Mutating a minibinder against a ParE-like toxin domain

The binder covered one helix of the target, a ParE-like toxin domain from a bacterial type II toxin-antitoxin system, together with the loop that followed it and parts of the neighbouring strands. The surface mixed exposed hydrophobic side chains with polar and charged ones. All structures here were generated by a model, and the effects on binding were predicted from those interfaces rather than measured.

Target sequence: MVEISVQQMPAFKKAYKKLPRSHQLLVNNAIKAIIEHPQLGEEKKGDLSGIYVYKFKVNHQEFLLAYEWCEVQRLLLALGVHENFYRDLKRQINR

Starting binder, 93 residues: QNIFDSFAEAAKELAGEDSEDLRTFLFHGGLVYMTPEQVKQYKAMGDDDEISRLIKWKRKHPKDFAEVFARFAKKEPEMAKALKRIMDDLASQ

Modelled complex:
Amino acid sequence: MVEISVQQMPAFKKAYKKLPRSHQLLVNNAIKAIIEHPQLGEEKKGDLSGIYVYKFKVNHQEFLLAYEWCEVQRLLLALGVHENFYRDLKRQINR
Amino acid sequence: QNIFDSFAEAAKELAGEDSEDLRTFLFHGGLVYMTPEQVKQYKAMGDDDEISRLIKWKRKHPKDFAEVFARFAKKEPEMAKALKRIMDDLASQ
Repeated sequence: MVEISVQQMPAFKKAYKKLPRSHQLLVNNAIKAIIEHPQLGEEKKGDLSGIYVYKFKVNHQEFLLAYEWCEVQRLLLALGVHENFYRDLKRQINR
Repeated sequence: QNIFDSFAEAAKELAGEDSEDLRTFLFHGGLVYMTPEQVKQYKAMGDDDEISRLIKWKRKHPKDFAEVFARFAKKEPEMAKALKRIMDDLASQ
């Protein structure tokens, strides 16, 4: 078994910290699934090439988790709802 | 903040929630027990809705679903029972 390193970018940490505890618990399980199965997300193209986004429901809203991965690492980039998510993600990676 | 909080402790905080949130929680808890091949089968169901995709996957690959469920039930028997009950209810709709 390959040991996997998980890193969290500041944008992810900030968004996660703002969530109520019950939402954090749901996000935690989604992250565990991505750690085990990083191919669950959709690979993005164009400006976001190499980035994966996993969509899941939290309190009747669609949440998006953006991440990068390789065999030994998961890099959690961003977490949010669809509104402004991709705009903010593009700003994050272009800076 | 600790994204690796115990599954059992998190489930207790969500206990009493007969809601879409508990369903989402249990679903992702079970997903980790799939093999890569089973994840590929699941994704190939092609729906945007994760629950509809799971129901289709179970219908089309019942032995694979049973394998994953058995692994989940071995580690988290009460949560696996709750997920099965939810899925049976949804499949009857």

The target helix ran from about R21 to E36, its following loop carried H37, Q39 and L40, and beside it lay Y54, F56 and a loop bearing N59 and H60. Each design was made from the best one so far, the baseline, and compared with it.

The first design changed V to A at position 32, and the predicted effect on binding was a large loss. The valine, in the binder's second helix, had rested against target K32 and E36. With alanine, no reliable complex emerged. The valine's extra methyl groups probably helped cover the aliphatic stems of those charged residues.

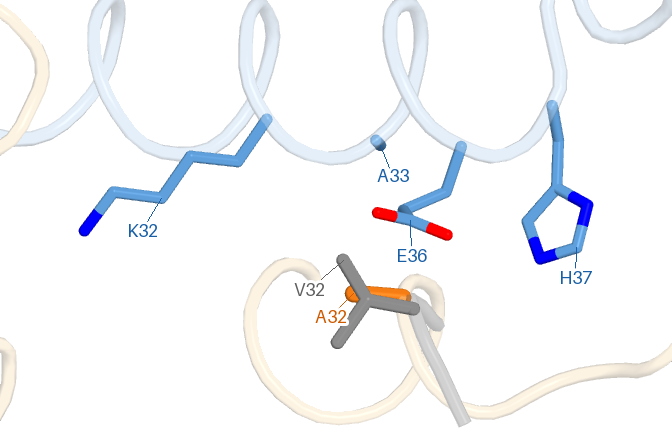
V to A at position 32 near target K32, A33, E36 and H37, with the old side chain gray, the new one orange and the target's residues blue. Only one of the repeated predictions is pictured each time, with dashes for its possible hydrogen bonds; a bond that most other predictions lack is treated as absent in the text.

With F to I at position 25, binding was expected to suffer badly. From the second helix, the phenylalanine had spanned target L25, L26 and N29, its backbone hydrogen-bonding to N29. Isoleucine reached only L26, and contacts shifted elsewhere, with binder L31 leaving target A33 and binder V32 leaving target K32. This patch seemed to need the breadth of a ring as well as hydrophobicity.

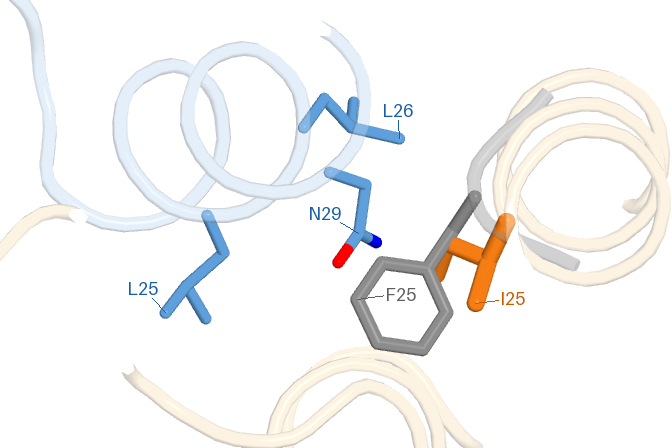
F to I at position 25, with target L25, L26 and N29.

For A to I at position 10, predicted affinity was severely compromised. The alanine, in the first helix, had sat against target L25, and the mutant could not be placed with confidence. A bulky, β-branched side chain may not have fitted where the helices approached so closely.

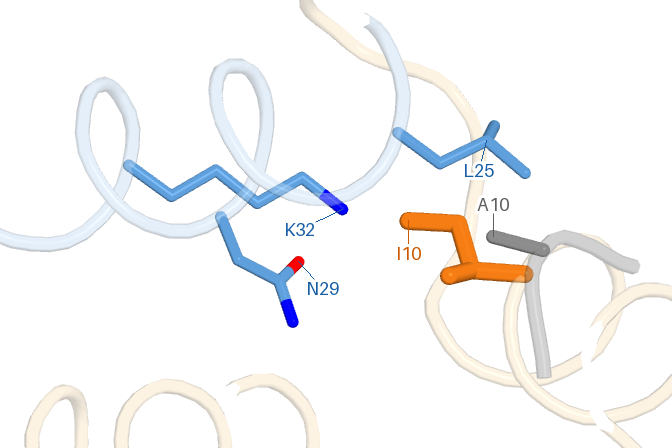
A to I at position 10, with target L25, N29 and K32.

The design with E to L at position 17 performed better than the baseline in the prediction. The glutamate, in the loop between the first two helices, had made no lasting target contact, whereas leucine lay against target S22. Binder L31 also picked up target H37, although the N-terminus lost contacts with target Y16 and N28. Leucine plausibly offered useful nonpolar surface near target L26, where a carboxylate had little to gain. This became the baseline.

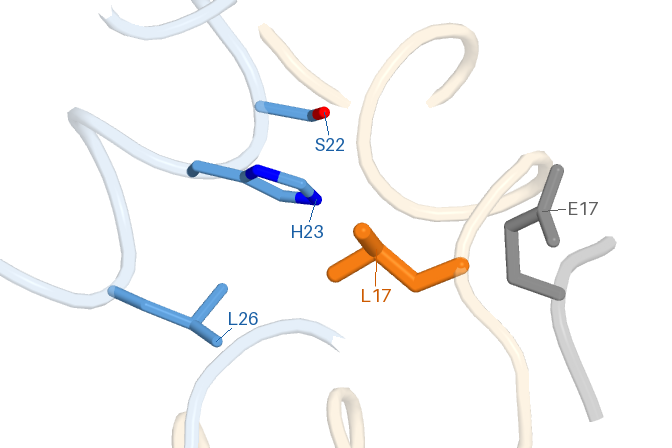
E to L at position 17, with the old binder laid onto the new pose beside target S22, H23 and L26.

Together, D to Y at position 18, K to Q at position 43 and E to I at position 50 greatly weakened the modelled interaction. Binder D18, in a loop, had hydrogen-bonded to target H60. K43, in the third helix, had bonded to the target backbone at Q39, L40 and G41, while E50, in the fourth, had touched target F56 and bonded to the backbone of K57. No dependable pose remained. All these polar contacts were disturbed at once, so no single mutation could be blamed.

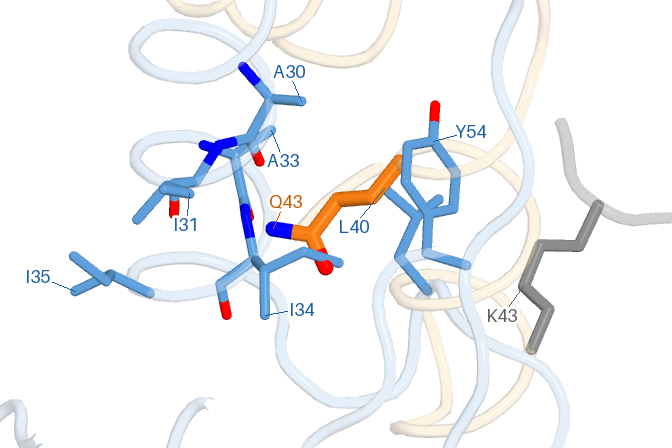
K to Q at position 43, laid onto the earlier pose near target A33, I35, L40 and Y54.

The computed verdict on L to F at position 31 was strongly detrimental. The leucine, late in the second helix, had nestled among target A33, H37 and L40. Phenylalanine kept A33, L40 and the backbone hydrogen bond to H37, but no longer packed against the histidine. Next door, binder V32 came away from target A33 and E36, and binder E50 lost its bond to target K57. The rigid ring may have nudged the helix out of place.

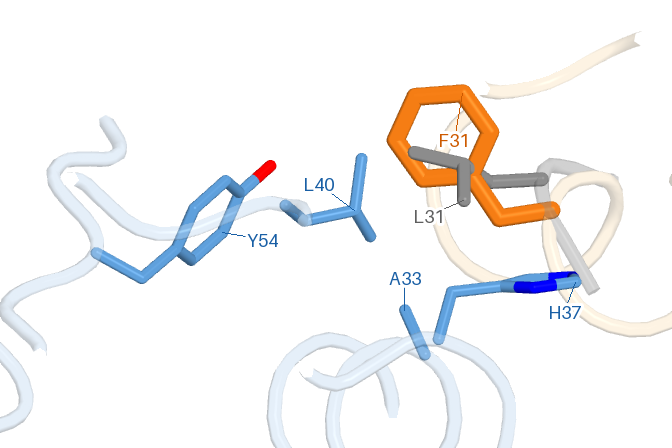
L to F at position 31, with target A33, H37, L40 and Y54.

For F to A at position 7, V to F at position 39 and I to A at position 86, the predicted result was a gain. Positions 7 and 86, in the first and last helices, had no persistent target contact in either baseline or mutant. In the third helix, V39 had touched target H37 and L40, and phenylalanine extended this to Q39. Binder H28 gained target A33, while contacts of binder L17, T24 and L31 with target S22, L26 and H37, respectively, lapsed. Wider coverage of the loop was an attractive explanation, but the ring's share was not isolated. All three mutations entered the baseline.

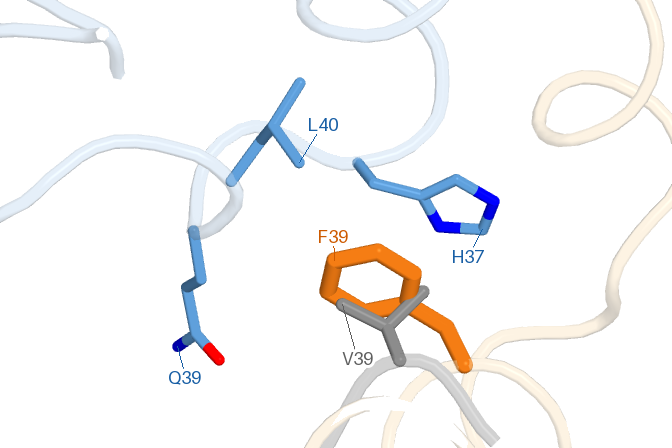
V to F at position 39, with target H37, Q39 and L40.

With I to P at position 3, A to T at position 10 and V to A at position 32, the forecast was severe impairment. Binder I3, in the N-terminal tail, had lain against target Y16, N28 and I31, with a backbone hydrogen bond to N28. Proline, which is compact and lacks an amide hydrogen, held none of these. T10 still touched target L25 and A32 still touched target K32, and a new salt bridge joined binder E76 to that lysine. The tail's lost grip was suggestive, but the alanine at 32 had already been costly alone.

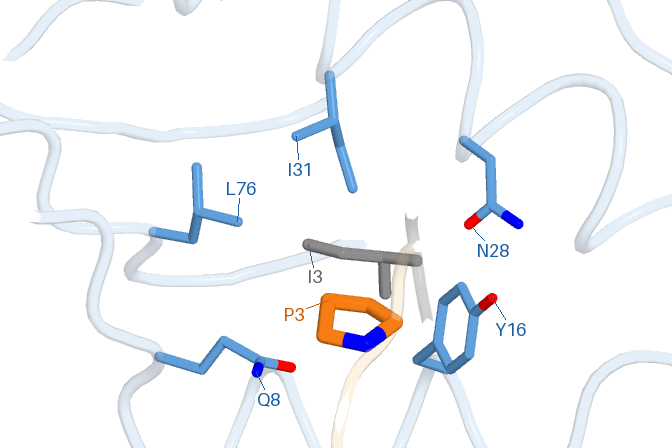
I to P at position 3, with target Y16, N28 and I31 among its neighbours.

Predicted affinity fell steeply with V to A at position 32, D to E at position 64 and E to F at position 78. The latter two sites, in the fifth and sixth helices, stayed off the target. Alanine kept the contact with target K32, but binder H28 lost target A33. The result fitted the earlier cost of trimming this valine, though the other mutations may have contributed.

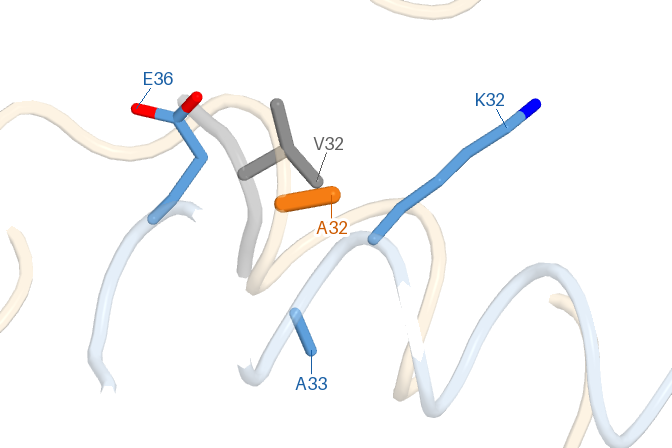
V to A at position 32, with target K32, A33 and E36.

Changing A to G at position 8 gave a design that was predicted to bind far worse than the baseline. The alanine had no stable target contact, yet the mutant yielded no convincing complex. Glycine's flexibility may have loosened the first helix, which presented A10, E13 and L14 to the target.

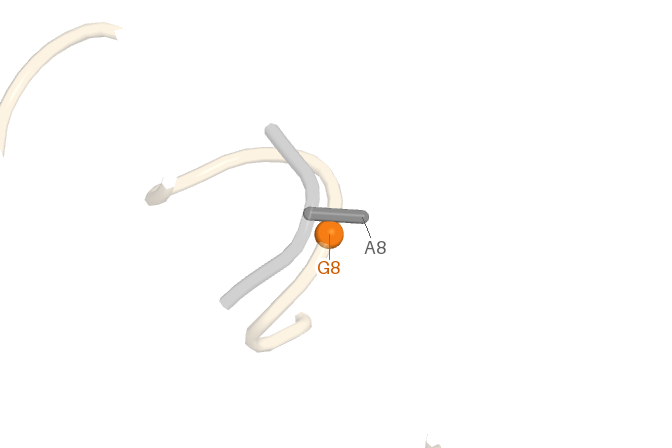
A to G at position 8, with no target residue close enough to draw.

D to L at position 21 sharply weakened the computed interaction. This aspartate in the second helix had both leaned on target L26 and hydrogen-bonded to the backbone of N59. Leucine is similar in shape but cannot form that bond, which may explain why the model found no secure placement.

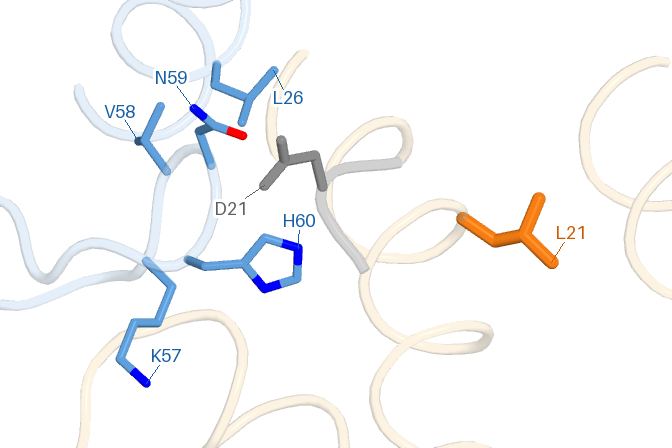
D to L at position 21, laid onto the earlier pose near target L26, N59 and H60.

F to D at position 39 was judged highly detrimental to predicted binding. The ring had covered target H37, Q39 and L40, and with aspartate the pose became uncertain. Both valine and phenylalanine had been accommodated here, suggesting that the site wanted nonpolar surface rather than a small, charged group.

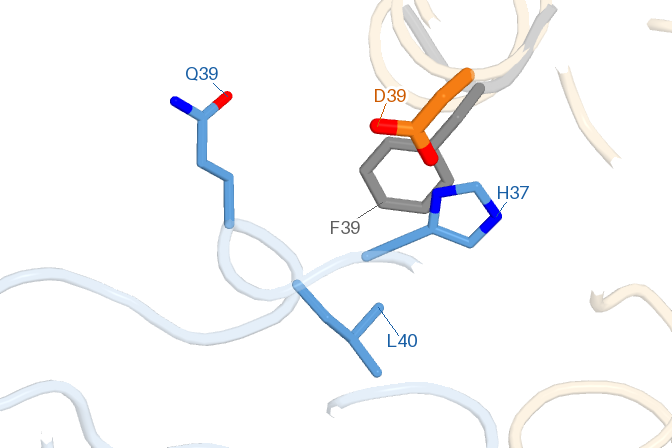
F to D at position 39, laid onto the earlier pose beside target H37, Q39 and L40.

For D to E at position 89, the prediction was essentially no change. Neither residue engaged the target from this spot in the last helix, and the charge was conserved. The baseline kept its aspartate.

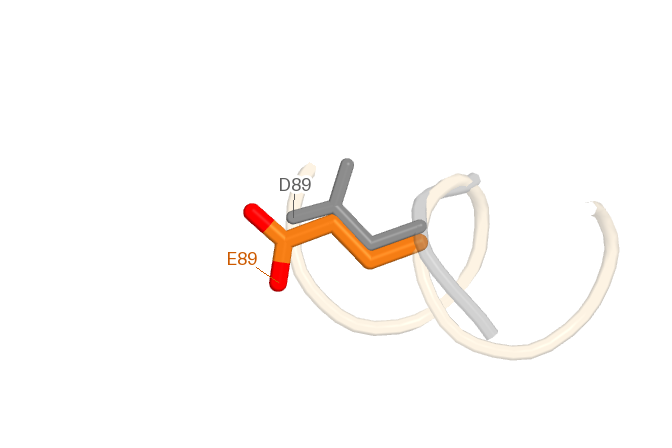
D to E at position 89, with no target residue close enough to draw.

When I to P at position 3, I to L at position 55 and S to A at position 92 were introduced, binding was expected to be much poorer. Proline merely grazed target N28, giving up Y16, I31 and the backbone hydrogen bond. Positions 55 and 92, in the fourth and sixth helices, remained away from the interface. Binder T24 regained target L26 and binder K43 bonded to the backbone of target Q39. The tail was again the likeliest cause, though proline was never tested alone.

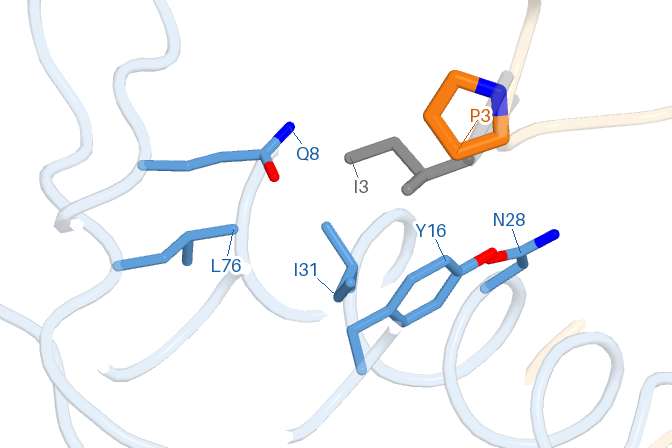
I to P at position 3, with target Q8, Y16, N28, I31 and L76.

With E to S at position 76, modelled affinity was reduced. This loop position made no consistent target contact with either side chain, so the contacts did not explain the loss.

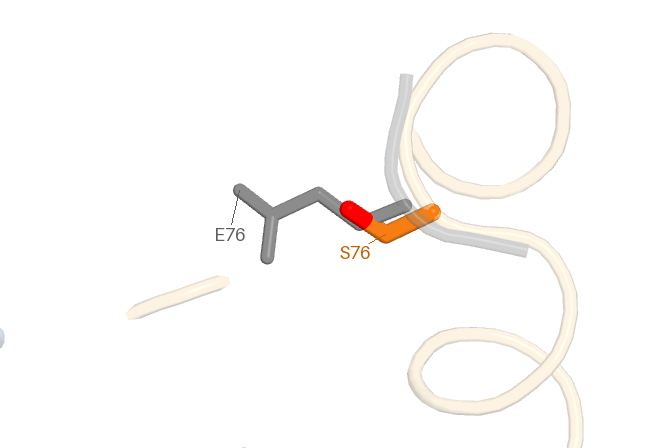
E to S at position 76, with no target residue close enough to draw.

The design with L to I at position 17 fell far below the baseline in predicted binding. The leucine had by then settled against target L26, and its isomer gave no trustworthy pose. Shape seemed to matter as well as hydrophobicity, perhaps because branching near the backbone strained the loop or shortened the reach.

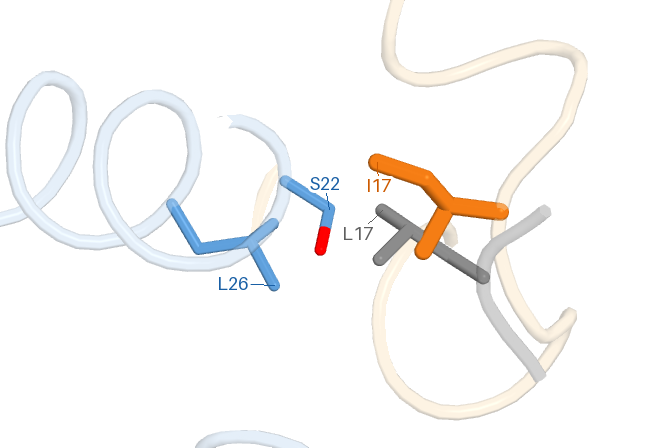
L to I at position 17, with target S22 and L26.

Q to R at position 1, D to E at position 21 and L to G at position 31 together greatly weakened the predicted interaction. Binder Q1 had been free of the target, but D21 had engaged target L26 and N59, and L31 had engaged target A33 and H37. The complex could not be modelled confidently. A longer acid might have misplaced the hydrogen bond and glycine removed a packing side chain, but their effects were inseparable.

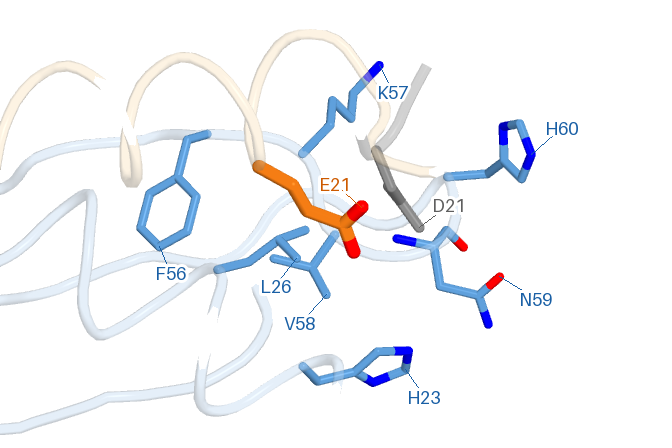
D to E at position 21, laid onto the earlier pose near target L26, K57, N59 and H60.

The computed verdict on E to R at position 13, P to S at position 36 and K to R at position 43 was strongly unfavorable. Binder E13 had lain against target R21 and L25, while P36 and K43, in the third helix, only brushed target H37 and L40, respectively. No well-defined pose survived. Repulsion between the new R13 and target R21 was a plausible, though unproven, cause.

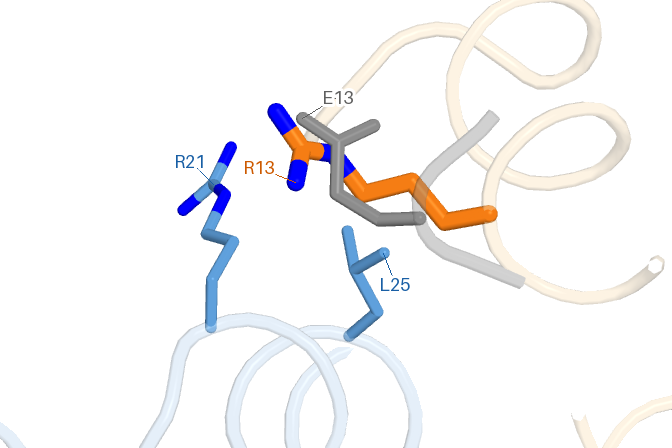
E to R at position 13, with target R21 and L25.

The best design overall carried F to A at position 7, E to L at position 17, V to F at position 39 and I to A at position 86. It was predicted to bind far better than the start, with a confidently modelled interface.

Final binder: QNIFDSAAEAAKELAGLDSEDLRTFLFHGGLVYMTPEQFKQYKAMGDDDEISRLIKWKRKHPKDFAEVFARFAKKEPEMAKALKRAMDDLASQ

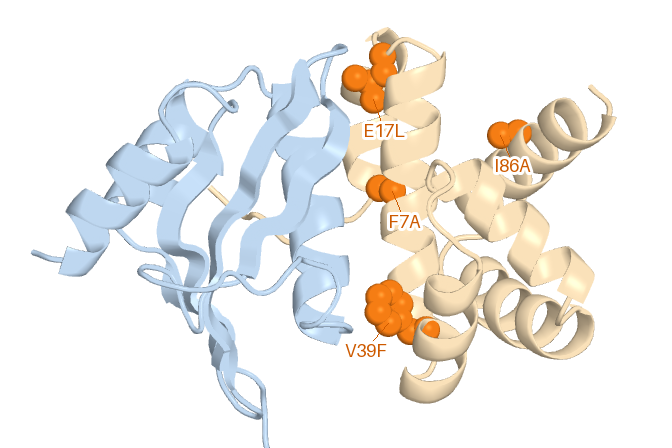
The final complex, with the target pale blue, the binder pale orange and the side chains that differ from the start as orange spheres.

The predictions favored closely fitted nonpolar side chains along the target helix. Around target L25 and L26, that meant a small alanine at binder position 10, leucine at 17 and a phenylalanine ring at 25. Further along, they favored leucine at 31 against target A33, valine at 32 against K32 and a hydrophobe at 39 over the H37 to L40 loop, with phenylalanine in the best design. Isoleucine at 3 appeared to secure the tail against target Y16, N28 and I31.

The favored polar contacts included aspartate at binder position 21, bonded to the backbone of target N59. The best model also paired binder D5 and E13 with target R21, D18 and E20 with target H60, and H28 with target Y54, though none of those was mutated alone. The predictions argued against isoleucine at 10, 17 or 25, leucine at 21, a ring at 31, alanine at 32, an acid at 39, serine at 76 and glycine within the first helix, and more tentatively against proline at 3 or a positive charge facing target R21.